Side-chain swaps in an antibody Fv against a bacterial YfcL family protein

The binder covers a mostly helical surface of the target, a bacterial YfcL family protein. Acidic side chains cluster around an arginine and a phenylalanine, and beside them lies a patch of leucines, isoleucine and alanine. Every structure here is modelled, and every effect on binding comes from a computed assessment of the interface rather than a measurement.

Target sequence: MQIERAENLLQWLLSEEDCENDDRRFYCSYLIAHTSLAMSDSVSDSNFFSTMAQSLLETLDKDKLSDQDKTGINSLWLEACDL

Starting Fv: VH: EVQLQESGPSLVKPSQTLSLTCSVTGDSISSDAWSWIRKFPGNKLEYMGYIRSDGSTQYHPSLKSRISITRDTSKNQYYLQLNSVTTEDTATYYCASFYGDVWGAGTTVTVSS VL: DIVLTQSPATLSVTPGDSVSLSCRASQSVGIVLHWYQQKSHESPRLLIKYASKRLSGIPSRFSGSGSGTDFTLSINSVETEDFGMYFCQQRLHSPGTFGGGTKLEIK

Predicted starting complex, target first:
């Protein structure tokens, strides 16, 4: 099975992590961590995106994140999904 | 070009508070995240904690009861305060950008009676 | 805490040799593994972030690979300015932790 879309998404996040905006860098680093873990458990792009959706739902509520952080991470995730 | 410089005492007595300053030039500290790392004798590095642009902090769990990282945006400085030091706190202390791409030169602090 | 075990502790080489430095994590850190160089009397310098992404200005003879628990920093054709300490760092699990280092020294 291929996870080509997941791999492209991860490379995009790595590129975006070099941005000047510190909040966006933080959101990138958060998503890179989750993406790399989800990829190691996934056998297909479908499985990867399902794992990511579940992971983000659980962790955004559990982690000590501000409302701004949660919004920024979700917004960045939506950008990543439109690739 | 972003530059960081540590300042503070080189000798602190046990049970006292270690206070260090990081002076930042070439960037506004209010727009970025900043960290403190220390290197013990024997080359062991420890990530002590950081302060984010919104002022929130995160600390190493073993230090949480005695560490404080604060900032003064008008002076473009951020600070380390480590209470109740022992000889085990003897180390070279570095300030660094959160992501580790810019580091200060380091300052060696000895805790001794 | 995540333990990062670096091996070997010391690596003695002649300039021109190619070397590999190992970093092994006690549990998966995904790709959130970074490599630093520290020369004598200098502060650490970030070389590679996220296992394989070389920072701007770092020579192409440095490369990183790995994911999960096993990571490698490779230096192709070591130069005299490369001698010093090399540390890996994980930032996936709080608190972020460093390995014990590998000393790269001249023969």
């Amino acid at each position: 099975m291929q996870i080509e879309r997941a791999e492209n998404l991860l490379q995009w996040l790595l590129s975006e992590e070099d941005c000047e905006n510190d909040d966006r860098r933080f959101y990138c680093s958060y998503l890179i961590a989750h993406t790399s873990l989800a990829m190691s458990d996934s056998v297909s792009d479908s499985n990867f995106f399902s794992t990511m959706a579940q992971s983000l739902l659980e962790t955004l509520d559990k982690d000590k994140l501000s409302d701004q952080d949660k919004t920024g991470i979700n917004s960045l995730w939506l950008e990543a999904c439109d690739l | 070009e972003v530059q960081l410089q540590e300042s503070g005492p080189s000798l602190v007595k046990p049970s006292q508070t270690l206070s260090l300053t990081c002076s930042v030039t070439g960037d506004s500290i209010s727009s970025d995240a900043w960290s403190w790392i220390r290197k013990f004798p024997g080359n062991k590095l420890e990530y002590m904690g950081y302060i984010r642009s919104d002022g929130s902090t995160q600390y190493h769990p073993s230090l949480k009861s005695r560490i404080s990282i604060t900032r003064d945006t008008s002076k473009n400085q951020y600070y380390l305060q480590l209470n109740s030091v022992t000889t085990e706190d003897t180390a070279t202390y570095y300030c660094a950008s959160f992501y580790g791409d810019v580091w200060g030169a380091g300052t060696t602090v000895t805790v001794s009676s | 805490d995540i333990v990062l075990t670096q091996s070997p502790a010391t690596l003695s080489v002649t300039p021109g040799d190619s070397v590999s430095l190992s970093c092994r994590a006690s549990q998966s850190v995904g790709i959130v593994l970074h490599w630093y160089q520290q020369k004598s009397h200098e502060s650490p310098r970030l070389l590679i972030k996220y296992a394989s992404k070389r920072l701007s200005g770092i020579p192409s003879r440095f490369s990183g690979s790995g994911s999960g628990t096993d990571f490698t920093l490779s230096i192709n054709s070591v130069e005299t300015e490369d001698f010093g300490m090399y540390f890996c760092q994980q930032r996936l699990h709080s608190p972020g932790t460093f390995g014990g280092g590998t000393k790269l020294e001249i023969k």

H: and L: mark the binder's heavy and light chains, and residues without a prefix belong to the target. Numbering is sequential along each chain. Each round starts from the parent, the best design so far.

Round 1 combines H:S31V in CDR-H1, L:S28F in CDR-L1 and L:L92Y in CDR-L3. The serines only graze D22 and L37, respectively, while L:L92 rests against A33 and L37. The variant is predicted to engage the target less strongly than the parent does. H:V31 stays peripheral and L:F28 reaches L37 and S40, but L:Y92 keeps only A33, and the backbone hydrogen bond from L:I31 to S36 disappears. Two new rings may crowd this edge, though no single swap can be blamed. The parent stays.

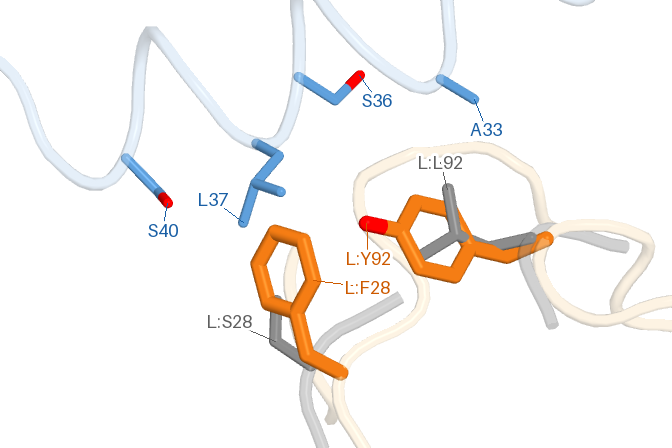
L:L92Y and L:S28F near A33, S36, L37 and S40, with old side chains gray, new ones orange and target residues blue. Here and below, any dashes link polar atoms that lie close in one sampled model; some don't hold up in repeat predictions, and the text doesn't count them.

Round 2 tries H:R52F in CDR-H2, where arginine forms salt bridges with D23 and D69 and lies against F26. The swap greatly weakens predicted binding. The variant has no reliable pose, so its contacts cannot be read. A neutral ring presumably cannot replace a positive charge between two carboxylates. Arginine stays.

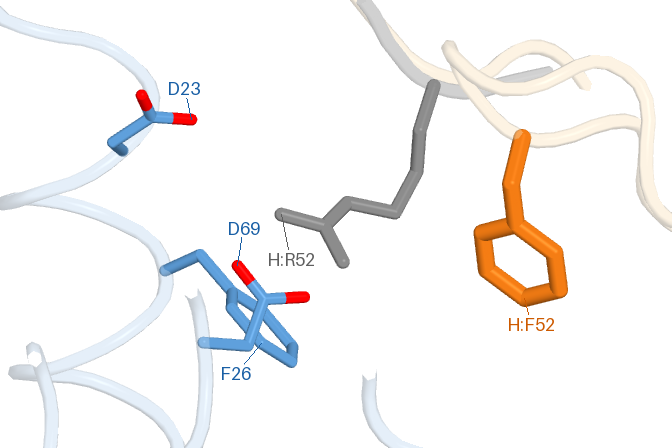
H:R52F with D23, F26 and D69.

Round 3 tries H:Y99F in CDR-H3. The tyrosine packs against R25 and hydrogen-bonds to the backbone of F26. The computed effect is strongly favorable. H:F99 contacts both R25 and F26, and hydrogen bonds appear from the H:A33 backbone to D22, from H:S53 to D23 and from L:Y50 to E17. Removing the hydroxyl may let the ring settle better and bring neighboring loops into reach. This variant becomes the parent.

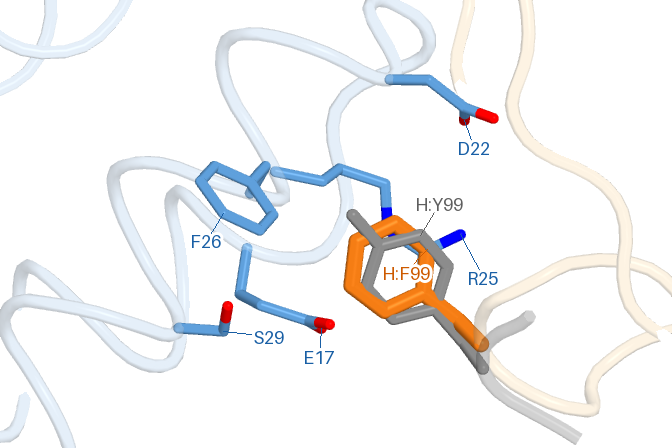
H:Y99F with E17, D22, R25, F26 and S29.

Round 4 tries H:F99L, replacing the ring that lies against R25 and F26. Relative to the parent, this makes the Fv a poorer binder in the prediction. Leucine touches E17 and R25 but leaves F26, which H:A33 and H:Y50 now contact. The H:A33 bond to D22 is lost, as is L:I31 packing on I32 and S36. The site seems to prefer a flat, nonpolar ring, and phenylalanine is kept.

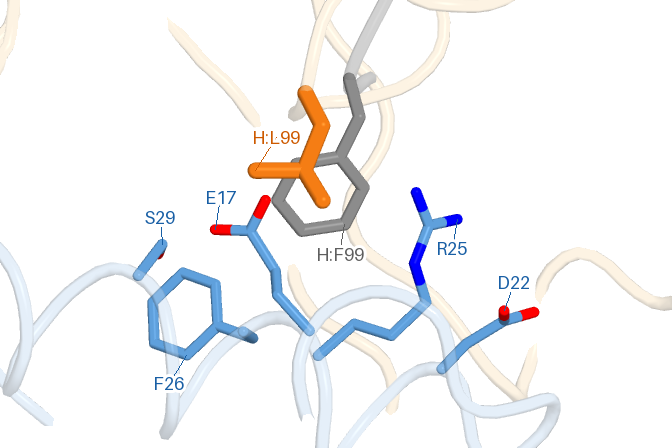
H:F99L with E17, D22, R25, F26 and S29.

Round 5 tries L:Y50L in CDR-L2. The tyrosine covers L14, E17 and I32 and hydrogen-bonds to E17. Predicted binding strength shrinks sharply. Leucine retains L14 and I32 but loses E17 entirely, and L:I31 comes off L10. New contacts from H:Y50 and H:D54 do not compensate. The broad ring probably spans this mixed polar and oily surface better. Tyrosine stays.

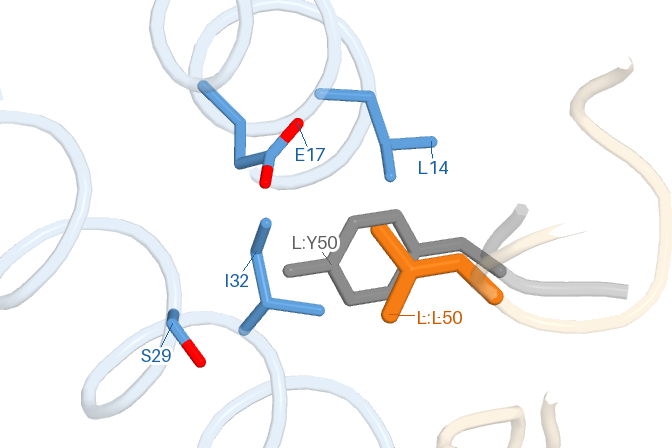
L:Y50L with L14, E17, S29 and I32.

Round 6 tries H:D101N in CDR-H3, where aspartate forms a salt bridge with R25. The modelled variant engages the target far less strongly than the parent does. Asparagine hardly reaches R25, and the H:A33 bond to D22 also goes. Since the two side chains are nearly the same size, the missing charge is the likely cause. Aspartate stays.

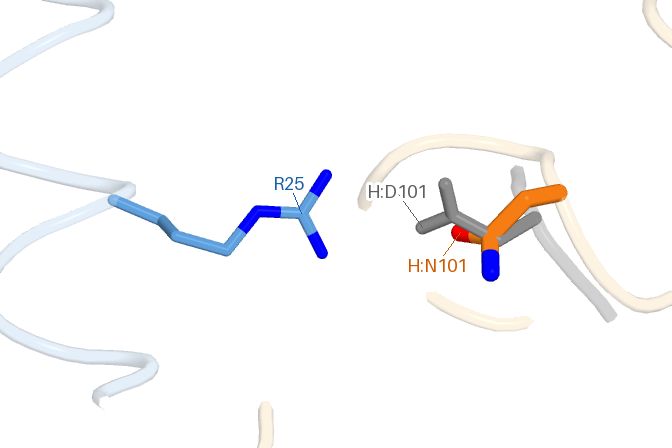
H:D101N with R25.

Round 7 tries H:S53T in CDR-H2, where serine hydrogen-bonds to D23. The swap strengthens predicted binding. Threonine keeps the bond and also packs against D23, so its extra methyl plausibly improves the fit without sacrificing the hydroxyl. The hydrogen bond from L:Y50 to E17 disappears, suggesting that this tyrosine matters more for its ring. H:T53 is carried forward.

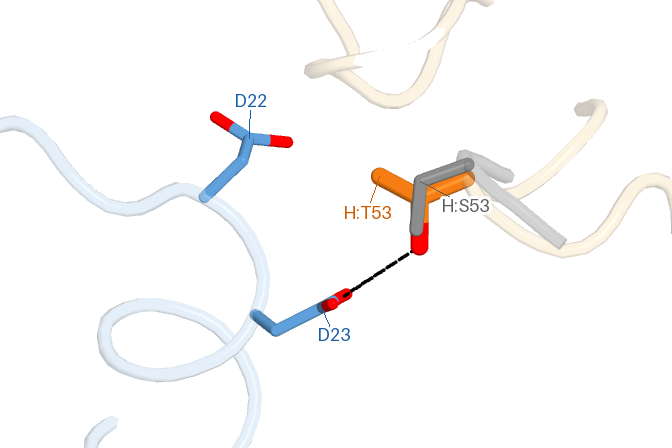
H:S53T with D22 and D23.

Round 8 tries H:R52K, at the arginine that links D23, D69 and F26. The predicted effect is unfavorable. Lysine holds only D69, and H:D54 now sits close to that same negative charge. Positive charge alone seems insufficient: arginine's wide, flat guanidinium can serve several partners at once. The parent stays.

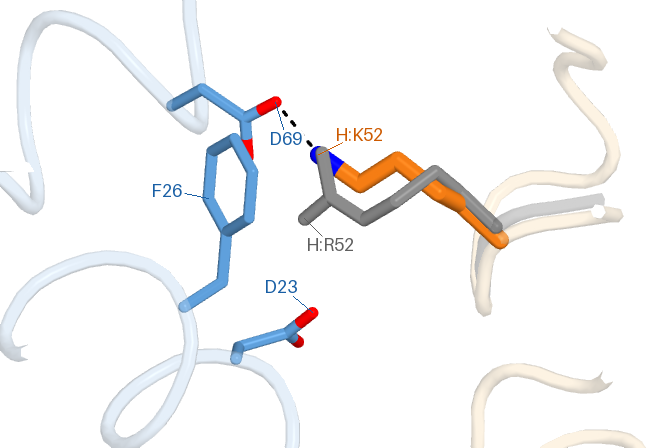
H:R52K with D23, F26 and D69.

Round 9 combines H:F99E with L:I31F and L:V32I in CDR-L1. In the parent, H:F99 contacts R25 and F26, L:I31 nestles among L10, L14, I32 and S36, and L:V32 touches A33. Together the swaps make the Fv a much poorer predicted binder, with no dependable pose. Charge at a nonpolar contact or extra bulk in the light-chain patch could be responsible, but the effects cannot be separated. None is kept.

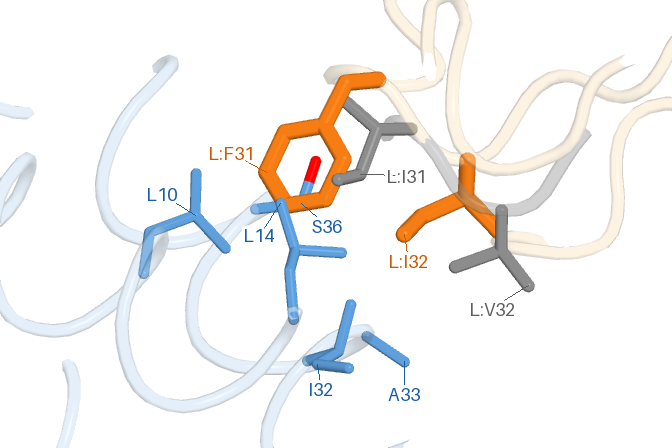
L:I31F and L:V32I with L10, L14, I32, A33 and S36.

Round 10 combines H:R52I, L:S28Y and L:Y50K. The arginine engages D23, D69 and F26, the serine brushes L37, and the tyrosine covers L14, E17 and I32. Computed binding strength falls steeply, and the placement on the target is uncertain. Two side chains that earlier rounds suggest are important go at once, which may explain the drop. The parent stays.

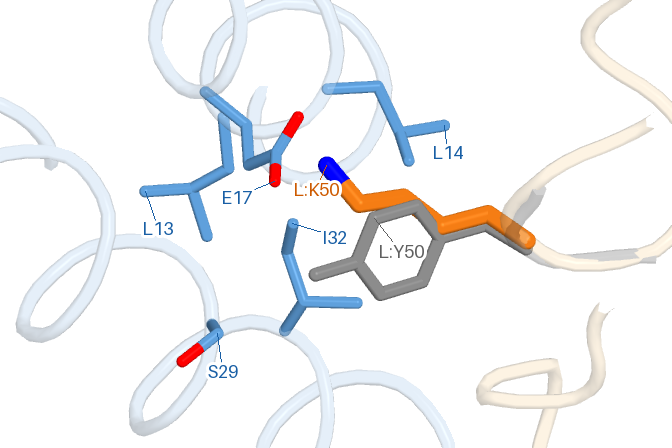
L:Y50K, with the variant laid onto the parent's pose, near L13, L14, E17, S29 and I32.

Round 11 combines H:D32R and H:A33S in CDR-H1 with L:S94L in CDR-L3. H:D32 sits against the like-charged D22, H:A33 bonds to D22 through its backbone, and L:S94 has no consistent contact. The variant is predicted to engage the target more strongly than the parent does. H:R32 only skims D22, H:S33 adds a side-chain hydrogen bond to it, and L:L94 packs against F26. D22 also gains a salt bridge from H:R52 and contact with H:T53, while H:D54 bonds to S66. Relieved repulsion, the new hydroxyl and added packing may each contribute. All three swaps enter the parent.

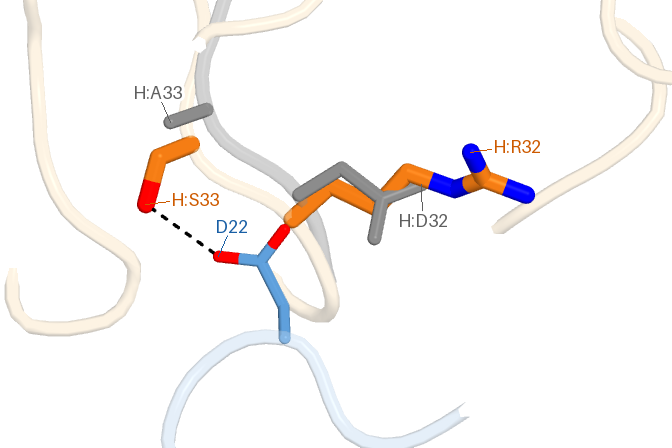
H:A33S and H:D32R with D22.

Round 12 tries L:L92V, shortening the leucine that rests on A33 and L37. The swap leaves predicted binding essentially unchanged. Valine scarcely touches either residue, while L:V32 picks up I32 and H:Q58 bonds to the D63 backbone. Either these gains offset the loss or the leucine contributes little. The parent stays.

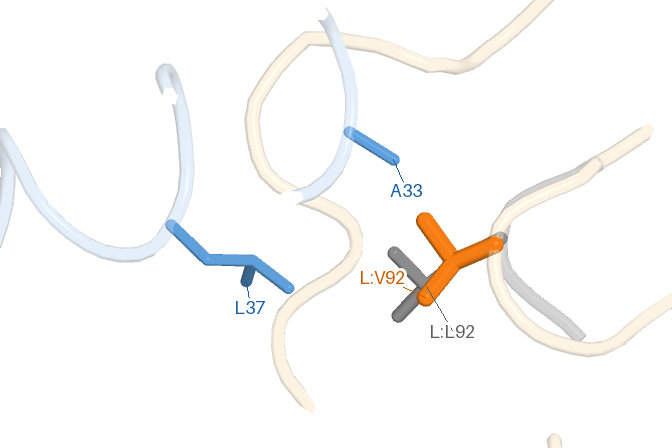
L:L92V with A33 and L37.

Round 13 tries H:S31N, where serine grazes D22. The prediction shows no appreciable effect. Asparagine is just as marginal a contact, as might be expected at the rim of the interface. Serine stays.

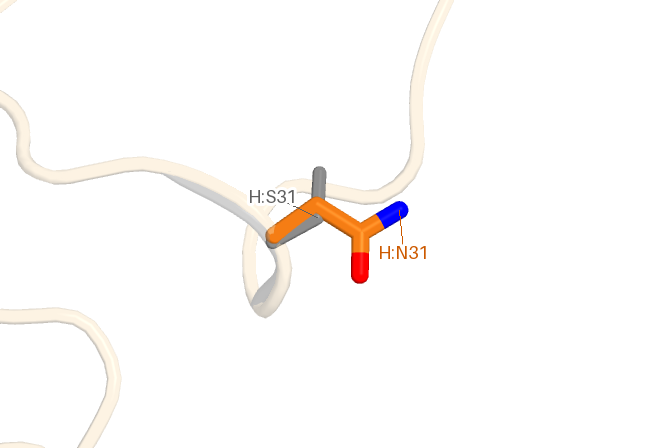
H:S31N, with no target residue close enough to be drawn.

Round 14 combines H:R52W, H:D101Q and L:Y50I. The arginine now bridges D22, D23 and D69 and touches F26, the aspartate pairs with R25, and the tyrosine covers L14, E17 and I32. The swaps make the Fv a far poorer binder in the model, and no trustworthy pose emerges. Losing both charges and the tyrosine ring likely removes too much support, though their shares are unknown. The parent stays.

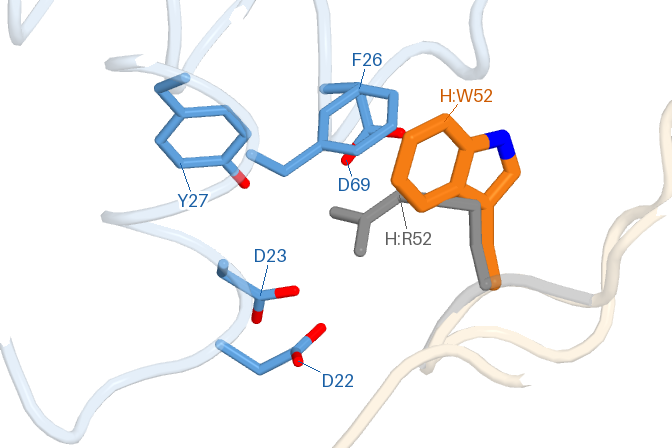
H:R52W, with the variant laid onto the parent's pose, near D22, D23, F26, Y27 and D69.

Round 15 tries H:S33I, where serine bonds to D22 through both backbone and side chain. Predicted binding strength persists at about the parent's level. Isoleucine keeps the backbone bond and packs against D22 and F26, but the side-chain bond is gone, along with the salt bridge from H:R52 to D22. Nonpolar packing appears to balance the lost polar contacts. Serine stays.

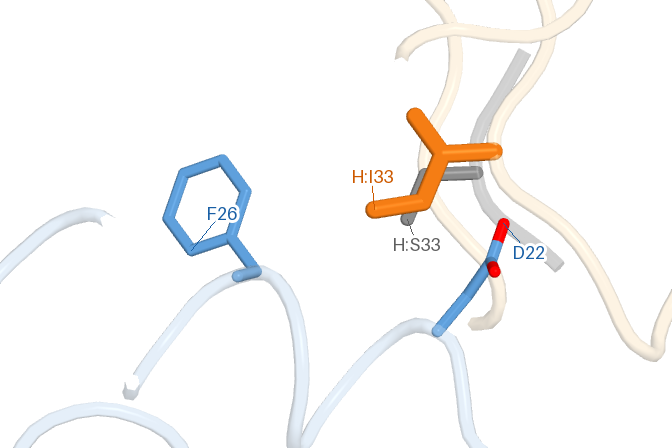
H:S33I with D22 and F26.

The best design is the round 11 variant, carrying H:D32R, H:A33S, H:S53T, H:Y99F and L:S94L. It is predicted to bind far better than the starting Fv, and its interface is modelled with confidence.

Final Fv: VH: EVQLQESGPSLVKPSQTLSLTCSVTGDSISSRSWSWIRKFPGNKLEYMGYIRTDGSTQYHPSLKSRISITRDTSKNQYYLQLNSVTTEDTATYYCASFFGDVWGAGTTVTVSS VL: DIVLTQSPATLSVTPGDSVSLSCRASQSVGIVLHWYQQKSHESPRLLIKYASKRLSGIPSRFSGSGSGTDFTLSINSVETEDFGMYFCQQRLHLPGTFGGGTKLEIK

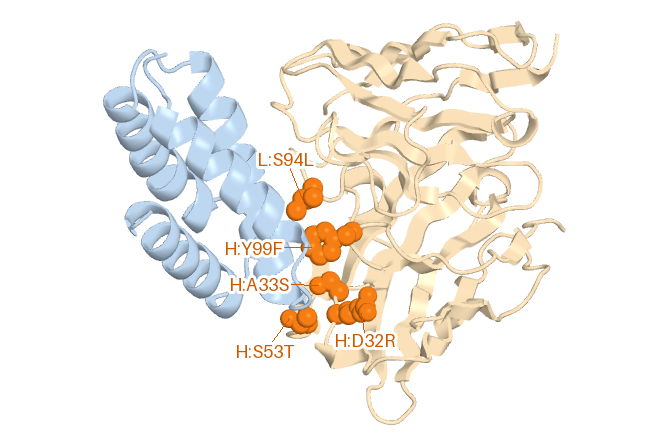
The whole final complex, with the target pale blue, the binder pale orange and side chains that differ from the start as orange spheres.

Against this target, the predictions favor matched charges beside aromatic packing. The acidic cluster of D22, D23 and D69 wants arginine at H:52, supported by threonine at H:53. R25 wants a negative charge at H:101 and phenylalanine at H:99, which also meets F26. Tyrosine suits L:50, across L14, E17 and I32. L:I31 fills the hydrophobic patch, and L:K49 and L:K53 pair with the acidic E17–D18 stretch, though none of these three is tested alone. Replacing the aspartate at H:32 and adding leucine at L:94 are favored only as part of a combination.

There is some latitude at H:31, H:33 and L:92. The predictions argue against neutralizing H:52 or H:101, substituting lysine for the H:52 arginine, or trading the rings at H:99 and L:50 for leucine.